A binder for this site on a protein-tyrosine-phosphatase from the Terrabacteria group faces a mixed surface. Aromatic side chains on strands lie beside a helix rich in alanine, with acidic residues around them. The problem is to cover the nonpolar parts without stranding polar groups away from water or a partner. All structures and binding effects here are computational predictions, with no experimental measurement behind them.

Target sequence: MANYHELIEGKVYIGGENALLEALQEQEITDVFDLRDTGTKAEGFPEHVTRHHFPIVEDEGGQEDSVQAAIQAVTAAVNDGKTVYFHCAGGRNRTGTVATGVLLELGHAANVEEAEALAKEKRPDINIKQDMRDILKGFYSSK

Starting binder, a 72-residue minibinder: MPNLSKETLEAIIDDLYEQYAEVRARIKAAGRAGASPEDRERARRLLRLLNRYYFYYFLNFRGESFSSLEDQ

Initially, the binder's first helix sets Tyr17 against target His53, and Tyr20 and Arg24 against target Asp37. Its second helix lays Leu47, Asn51, Tyr54, Phe55 and Phe58 across target Pro55, Phe54 and the helix running from Asp65 past Ala73. Each variant is made from, and compared with, the best design so far, called the incumbent.

The first variant changes phenylalanine 66 to threonine in the binder's C-terminal loop, and it is predicted to bind far more tightly. The phenylalanine only grazes target His52, and the threonine only grazes target Lys41 and Glu47, so local contacts do not explain the gain. The pose shifts, however, and binder Phe58 replaces Tyr54 against target Phe54. Removing a poorly used ring may let the binder settle better. This variant becomes the incumbent.

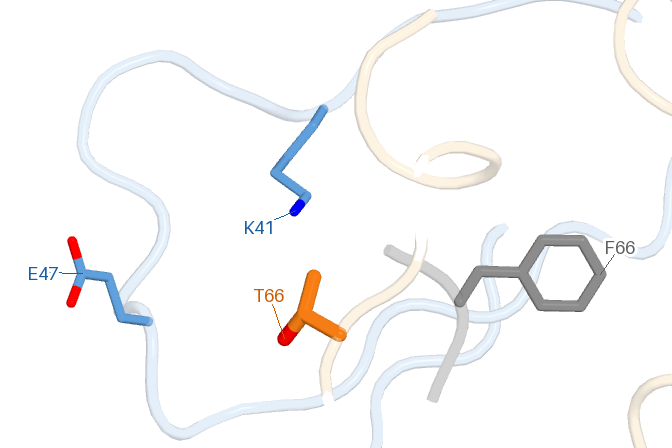
Phenylalanine 66 to threonine near target Lys41 and Glu47, with the old binder overlaid on the new pose (old side chain gray, new orange, target residues blue). These views use one predicted model apiece and draw its polar contacts as dashes; the description keeps to bonds found in a majority of the models.

Leucine 47 to asparagine, in the second helix, comes with serine 65 to aspartate, in the loop. Predicted binding is again much stronger. Binder Leu47 rests on target Pro55 and Val57, whereas the asparagine hydrogen-bonds to the Pro55 backbone. Binder Ser65 has no steady partner, but the aspartate forms a salt bridge with target Lys41 and a hydrogen bond to the backbone of target Arg51. Both mutations supply plausible polar pairings, though their shares cannot be separated. Both are carried forward.

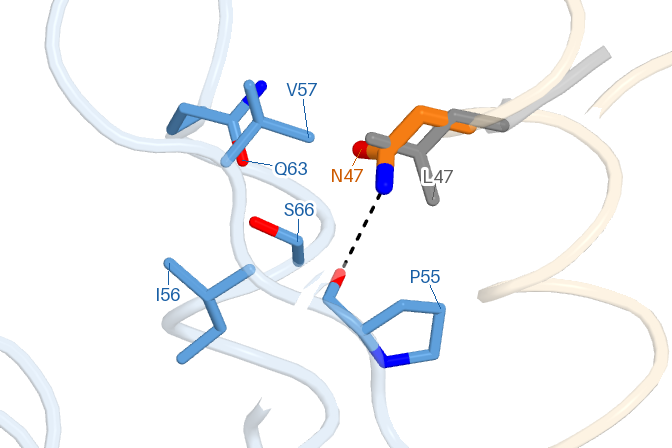
Leucine 47 to asparagine beside target Pro55, Val57 and Ser66.

Changing phenylalanine 58 to methionine, in the second helix, is predicted to be strongly deleterious. Both side chains touch target Phe33, His52, Phe54 and Ala73, so the partners alone do not explain it. In this setting a rigid ring may fill the aromatic patch better than a flexible chain. Binder Asn51 also loses its hydrogen bond to the target Pro55 backbone. Phe58 stays.

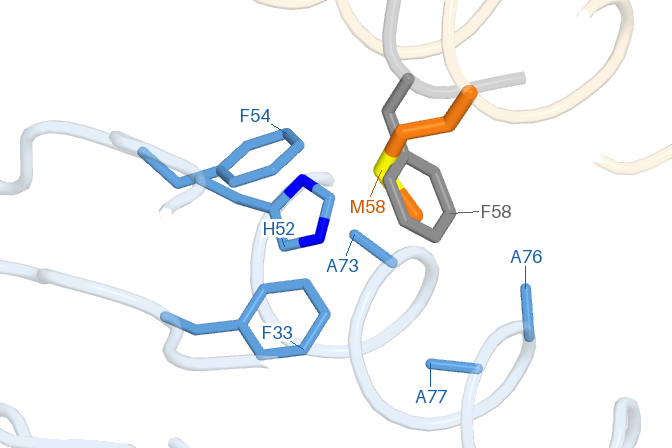
Phenylalanine 58 to methionine among target Phe33, His52, Phe54 and Ala73.

The next variant combines arginine 52 to histidine, arginine 62 to leucine and glutamate 64 to alanine, and is expected to be a much weaker binder. The arginines, both in the second helix, give up salt bridges to target Asp65 and Asp80, respectively. The new histidine finds no lasting partner, while the leucine lies on target Thr50 and His52 and the loop alanine on Asp80. Modest packing seems a poor exchange for the charge pairs, and the incumbent stands.

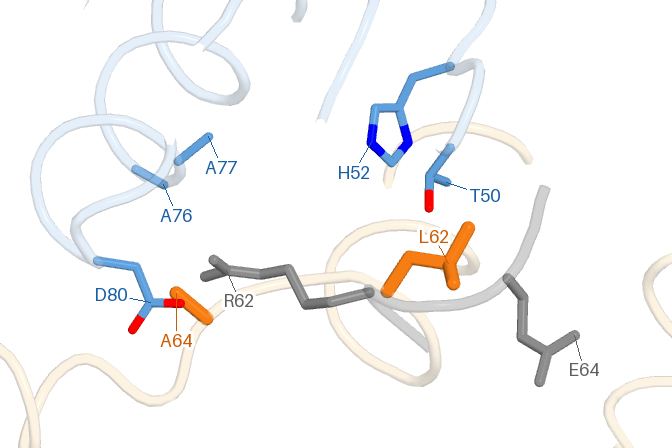
Arginine 62 to leucine and glutamate 64 to alanine near target Thr50, His52 and Asp80.

Together, tyrosine 20 to arginine, arginine 24 to asparagine and serine 67 to aspartate are predicted to diminish binding sharply. Binder Tyr20 and Arg24 normally hold target Asp37 and Thr38. In a shifted pose, the new Arg20 hydrogen-bonds to target His53 instead, while Asn24 and the loop's Asp67 have no stable contacts. Binder Lys28 also lets go of Asp37, suggesting that the first helix has lost its hold on this target loop.

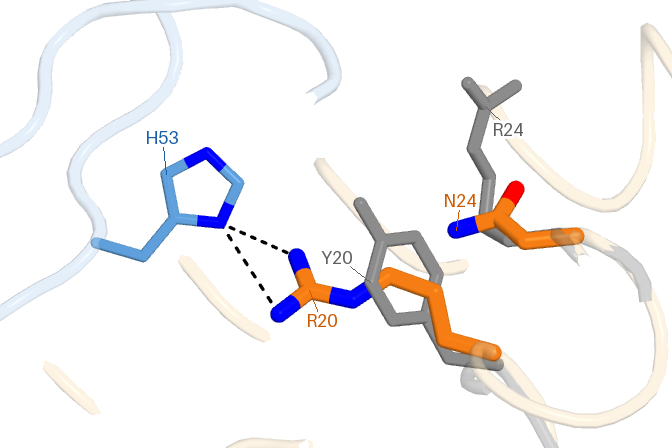
Tyrosine 20 to arginine and arginine 24 to asparagine with target His53, the old binder overlaid on the new pose.

With tyrosine 17 to glutamate, aspartate 65 to glutamine and glutamate 70 to alanine, predicted binding is far weaker. The variant cannot be placed reliably, so only the old contacts are informative. Binder Tyr17 lies on target His53, binder Asp65 pairs with target Lys41, and binder Glu70 pairs with target Arg51 while hydrogen-bonding to His53. Losing a ring and the loop's acidic anchors together may leave that side of the interface unsupported.

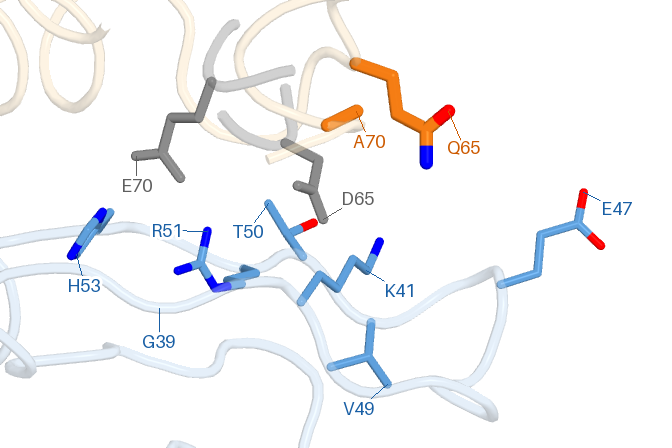
Aspartate 65 to glutamine and glutamate 70 to alanine, overlaid on the earlier pose near target Lys41, Arg51 and His53.

Serine 67 to aspartate, now alone, is predicted to be deleterious. The binder's serine touches target Lys41 and hydrogen-bonds to target Arg51. An acid might seem ideal for these basic neighbors, yet the aspartate engages neither. Opposite charges need suitable geometry, which this position apparently does not offer. The serine is retained.

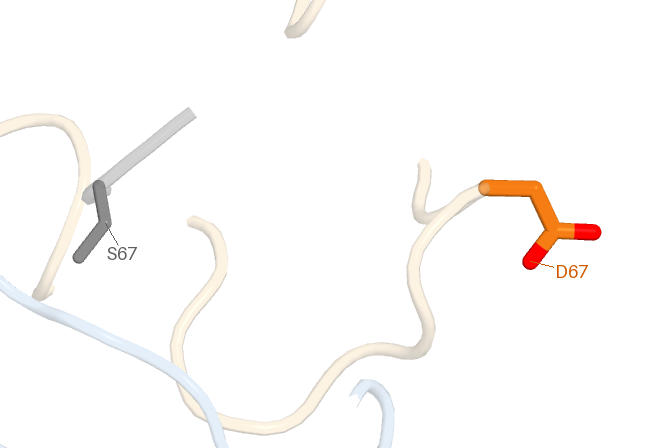
Serine 67 to aspartate, with the old binder overlaid on the new pose and no target residue close enough to draw.

A variant carrying tyrosine 20 to phenylalanine, phenylalanine 58 to methionine and aspartate 65 to serine is predicted to bind more weakly. Binder Phe20 lacks the hydroxyl that bonds to the target Asp37 backbone, binder Ser65 loses the link to target Lys41, and Met58 keeps the old ring's partners. The setback is smaller than with Met58 alone, a warning that these effects do not simply add.

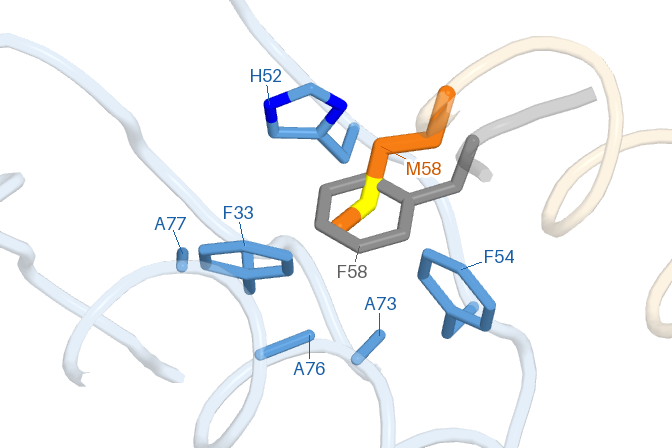
Phenylalanine 58 to methionine beside target Phe33, His52 and Phe54.

Tyrosine 20 to asparagine, lysine 28 to isoleucine and arginine 40 to tyrosine give what is expected to be a far weaker binder. The short Asn20 hardly reaches target Asp37, where the ring spans Asp37, Thr38 and Pro55. Binder Ile28 cannot replace the lysine's salt bridge to Asp37, and binder Tyr40 touches target Glu60 without offering a countercharge. Lost coverage and lost positive charge probably both contribute.

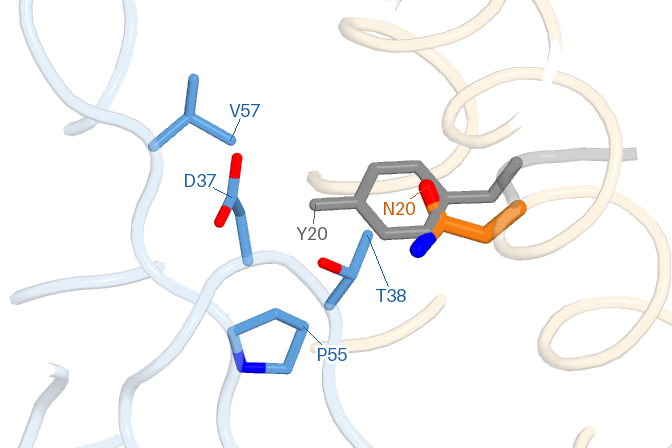
Tyrosine 20 to asparagine near target Asp37, Thr38 and Pro55.

On its own, tyrosine 20 to phenylalanine is predicted to diminish binding. The binder's ring still covers target Asp37, Thr38 and Pro55, and even reaches Val57, but the hydrogen bond to the Asp37 backbone is gone. Nearby, binder Lys28 loses its bond to Thr38. The hydroxyl appears to suit this partly polar spot, and the incumbent keeps it.

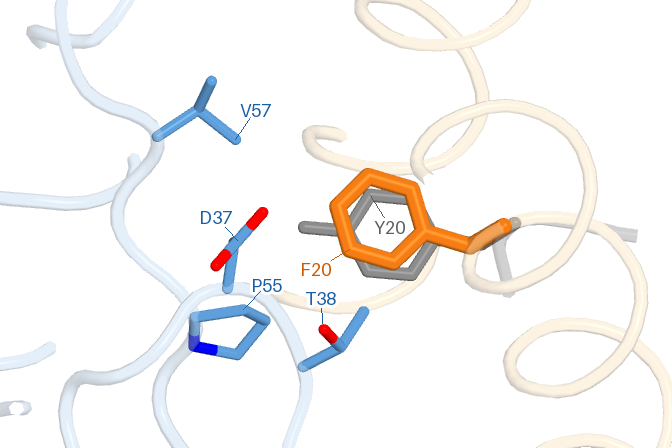
Tyrosine 20 to phenylalanine against target Asp37, Thr38, Pro55 and Val57.

Predicted binding is much weaker with isoleucine 27 to methionine, arginine 48 to lysine and arginine 62 to glutamate. Binder position 27 skims target Glu60 either way, and Lys48 has less contact with target Asp65 than the arginine does. Binder Glu62 hydrogen-bonds to target His52 but forfeits the salt bridge to Asp80. Reversing a charge near an acid is the likeliest culprit, although it is not tested alone.

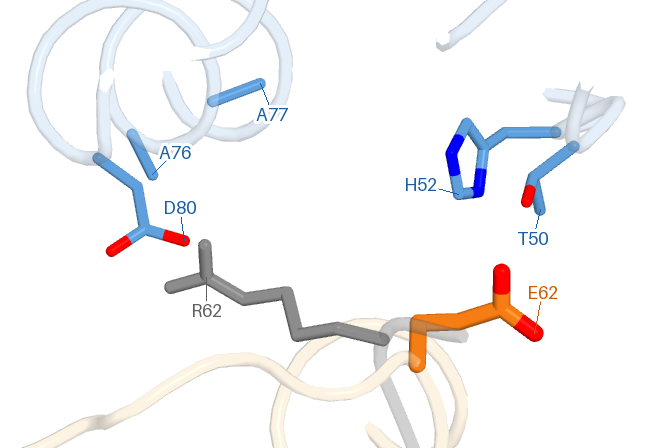
Arginine 62 to glutamate near target Thr50, His52 and Asp80.

Arginine 24 to valine, paired with isoleucine 27 to arginine, is predicted to be deleterious. Binder Val24 keeps contact with target Thr38 but gives up the salt bridge to Asp37, while the new Arg27 pairs with target Glu60. Moving the charge about one turn along the first helix seems not to compensate for leaving Asp37.

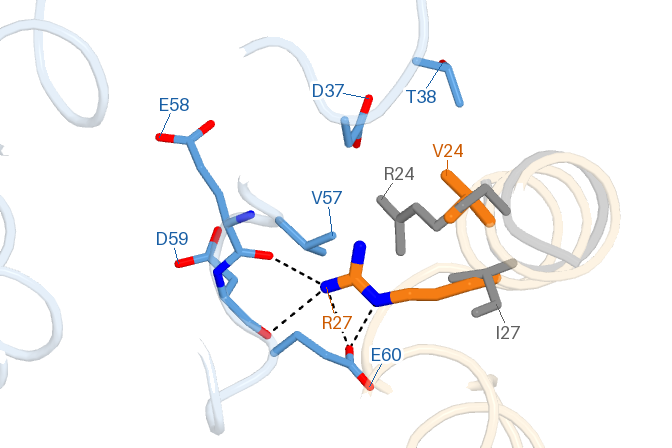
Arginine 24 to valine and isoleucine 27 to arginine beside target Asp37, Thr38 and Glu60.

Tyrosine 54 to alanine, phenylalanine 58 to methionine and glutamate 64 to valine are jointly predicted to boost binding. Binder Tyr54 lies on target His53 and Pro55, whereas the small alanine sits against target Phe54. Met58 keeps the same partners as the phenylalanine. In the binder's loop, Glu64 only brushes target Thr50 and His52, but the valine nestles against Ala76, Ala77, Asp80 and Lys82.

This variant becomes the incumbent. Since Met58 alone fares badly, its companions probably make the difference, perhaps by letting the second helix reseat and by covering the target's alanines. Binder Arg62 now pairs with target Asp31. Binder Tyr20 loses its backbone hydrogen bond, so that bond is not indispensable.

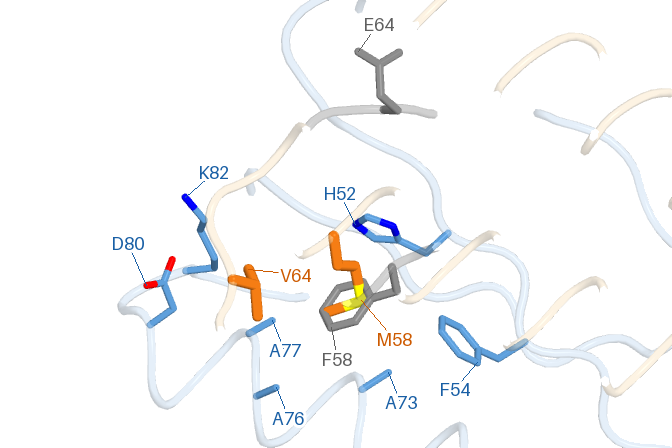
Phenylalanine 58 to methionine and glutamate 64 to valine near target Phe54, Ala76, Ala77 and Asp80.

Against this new incumbent, tyrosine 17 to glutamate with arginine 62 to leucine is predicted to bind far more weakly, and no dependable pose emerges. Binder Tyr17 covers target Thr38 and His53 and bonds to the Gly39 backbone. Binder Arg62, despite the like charge of nearby target Lys82, holds Asp31 and Thr50. Neither replacement offers the same chemistry, so separate anchors may be lost at once.

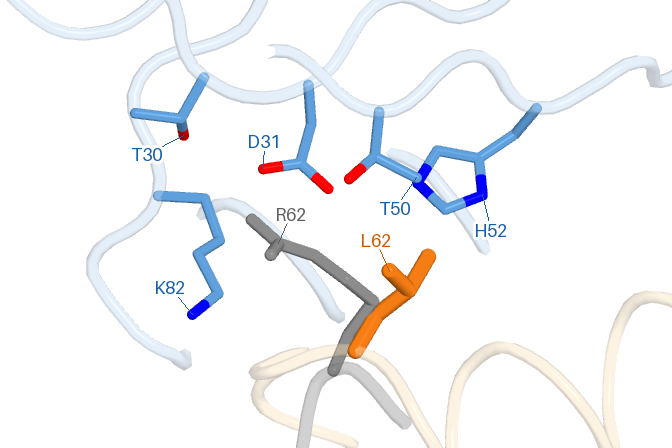
Arginine 62 to leucine, overlaid on the earlier pose near target Asp31, Thr50 and Lys82.

Arginine 32 to proline, in the loop between the binder's helices, is predicted to be neutral. The arginine by now makes only a glancing contact with target Asp59, and the proline makes none that persists. There seems little to lose at this edge, and the incumbent is unchanged.

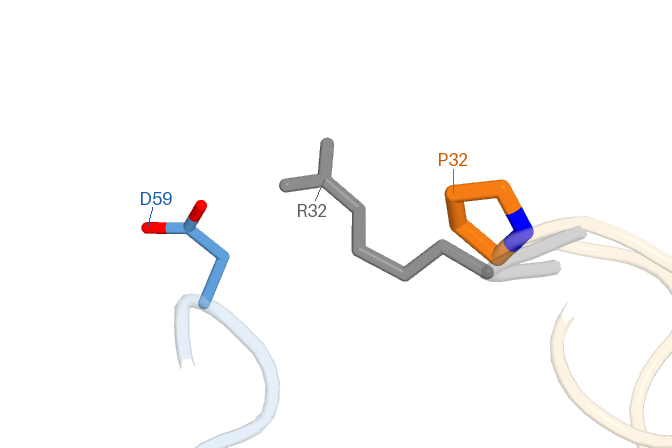
Arginine 32 to proline near target Asp59.

Combining arginine 24 to leucine, lysine 28 to arginine and tyrosine 57 to phenylalanine is predicted to diminish binding greatly. The binder's placement is too uncertain to read new contacts. In the incumbent, Arg24 bridges target Asp37 and Glu60, Lys28 engages Asp37 and Thr38, and Tyr57 rests on target Thr50. Leucine cannot pair with acids, making it the main suspect, though the conservative mutations are not cleared.

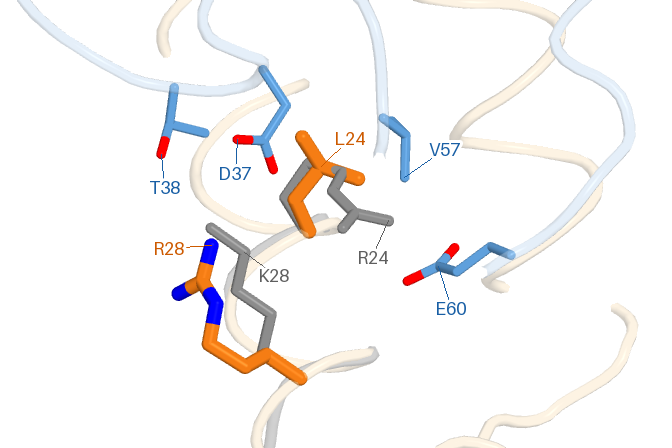
Arginine 24 to leucine and lysine 28 to arginine, overlaid on the earlier pose by target Asp37, Thr38 and Glu60.

Asparagine 51 to serine, arginine 62 to phenylalanine and leucine 69 to methionine yield an expected much weaker binder, again without a trustworthy pose. The incumbent's Asn51 fits against target Phe54 and Ala69, and its loop residue Leu69 against target Gln72. A phenyl ring at binder position 62 cannot reproduce the arginine's polar links to target Asp31 and Thr50, which may account for part of the loss.

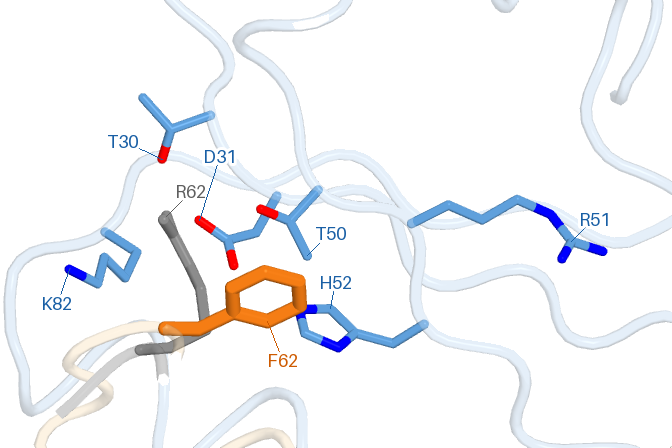
Arginine 62 to phenylalanine, overlaid on the earlier pose near target Asp31, Thr50 and His52.

For arginine 24 to tyrosine, leucine 50 to tyrosine and asparagine 51 to tryptophan, predicted binding is far weaker, and the pose is unresolved. The charge facing target Asp37 and Glu60 disappears. Large rings also replace binder Leu50, which just skirts target Pro55, and the compact Asn51. Crowding around target Phe54 is plausible, but cannot be confirmed.

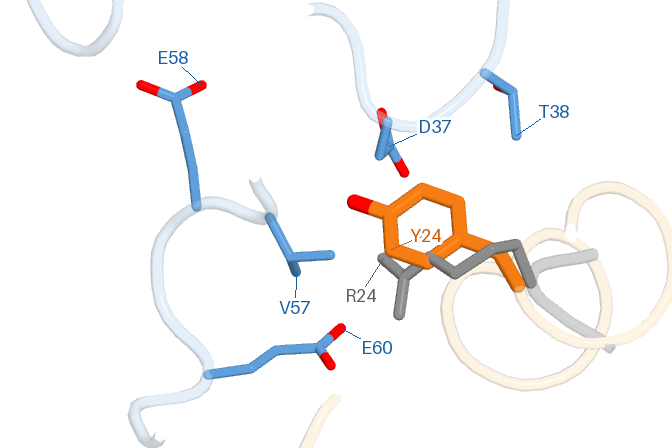
Arginine 24 to tyrosine, overlaid on the earlier pose near target Asp37, Val57 and Glu60.

The best design overall carries Asn47, Ala54, Met58, Val64, Asp65 and Thr66. It is predicted to bind far more tightly than the starting binder, and its interface is modelled with confidence.

Final binder: MPNLSKETLEAIIDDLYEQYAEVRARIKAAGRAGASPEDRERARRLNRLLNRYAFYYMLNFRGVDTSSLEDQ

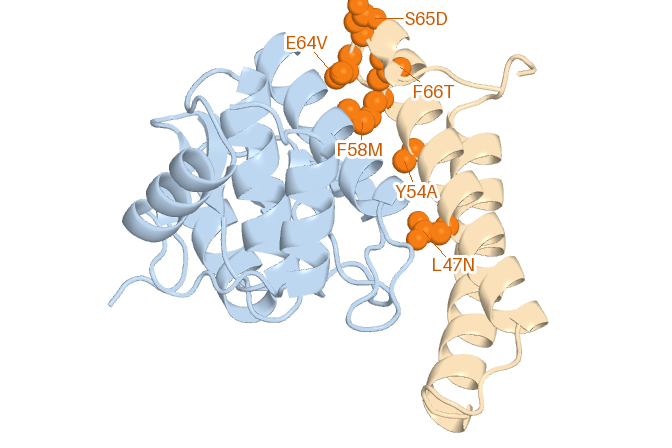
The final complex, with the target pale blue, the binder pale orange and side chains that differ from the start as orange spheres.

The predictions favor a nonpolar center with positive charges around it. On the binder's first helix, they favor tyrosines at positions 17 and 20, covering target His53, Thr38 and Pro55, with Arg24 and Lys28 facing target Asp37. On the second, Asn47 bonds to the target Pro55 backbone, Arg48 meets target Asp65, and Arg62 meets target Asp31. Between these, the compact binder Asn51 and Ala54 join Phe55 and Met58 around target Phe54, while binder Val64 covers target Ala76 and Ala77. Methionine 58 is favored only in the company of Ala54 and Val64. In the binder's loop, threonine is preferred to phenylalanine at 66, and serine to aspartate at 67.

The predictions argue against replacing binder Tyr20, putting an acid at binder position 17, or removing the positive charge at 24 or 62, although the evidence at 17, 24 and 62 comes only from combined mutations. They also favor judging each side chain with its neighbors, since the same residue can belong to either a worse design or a better one.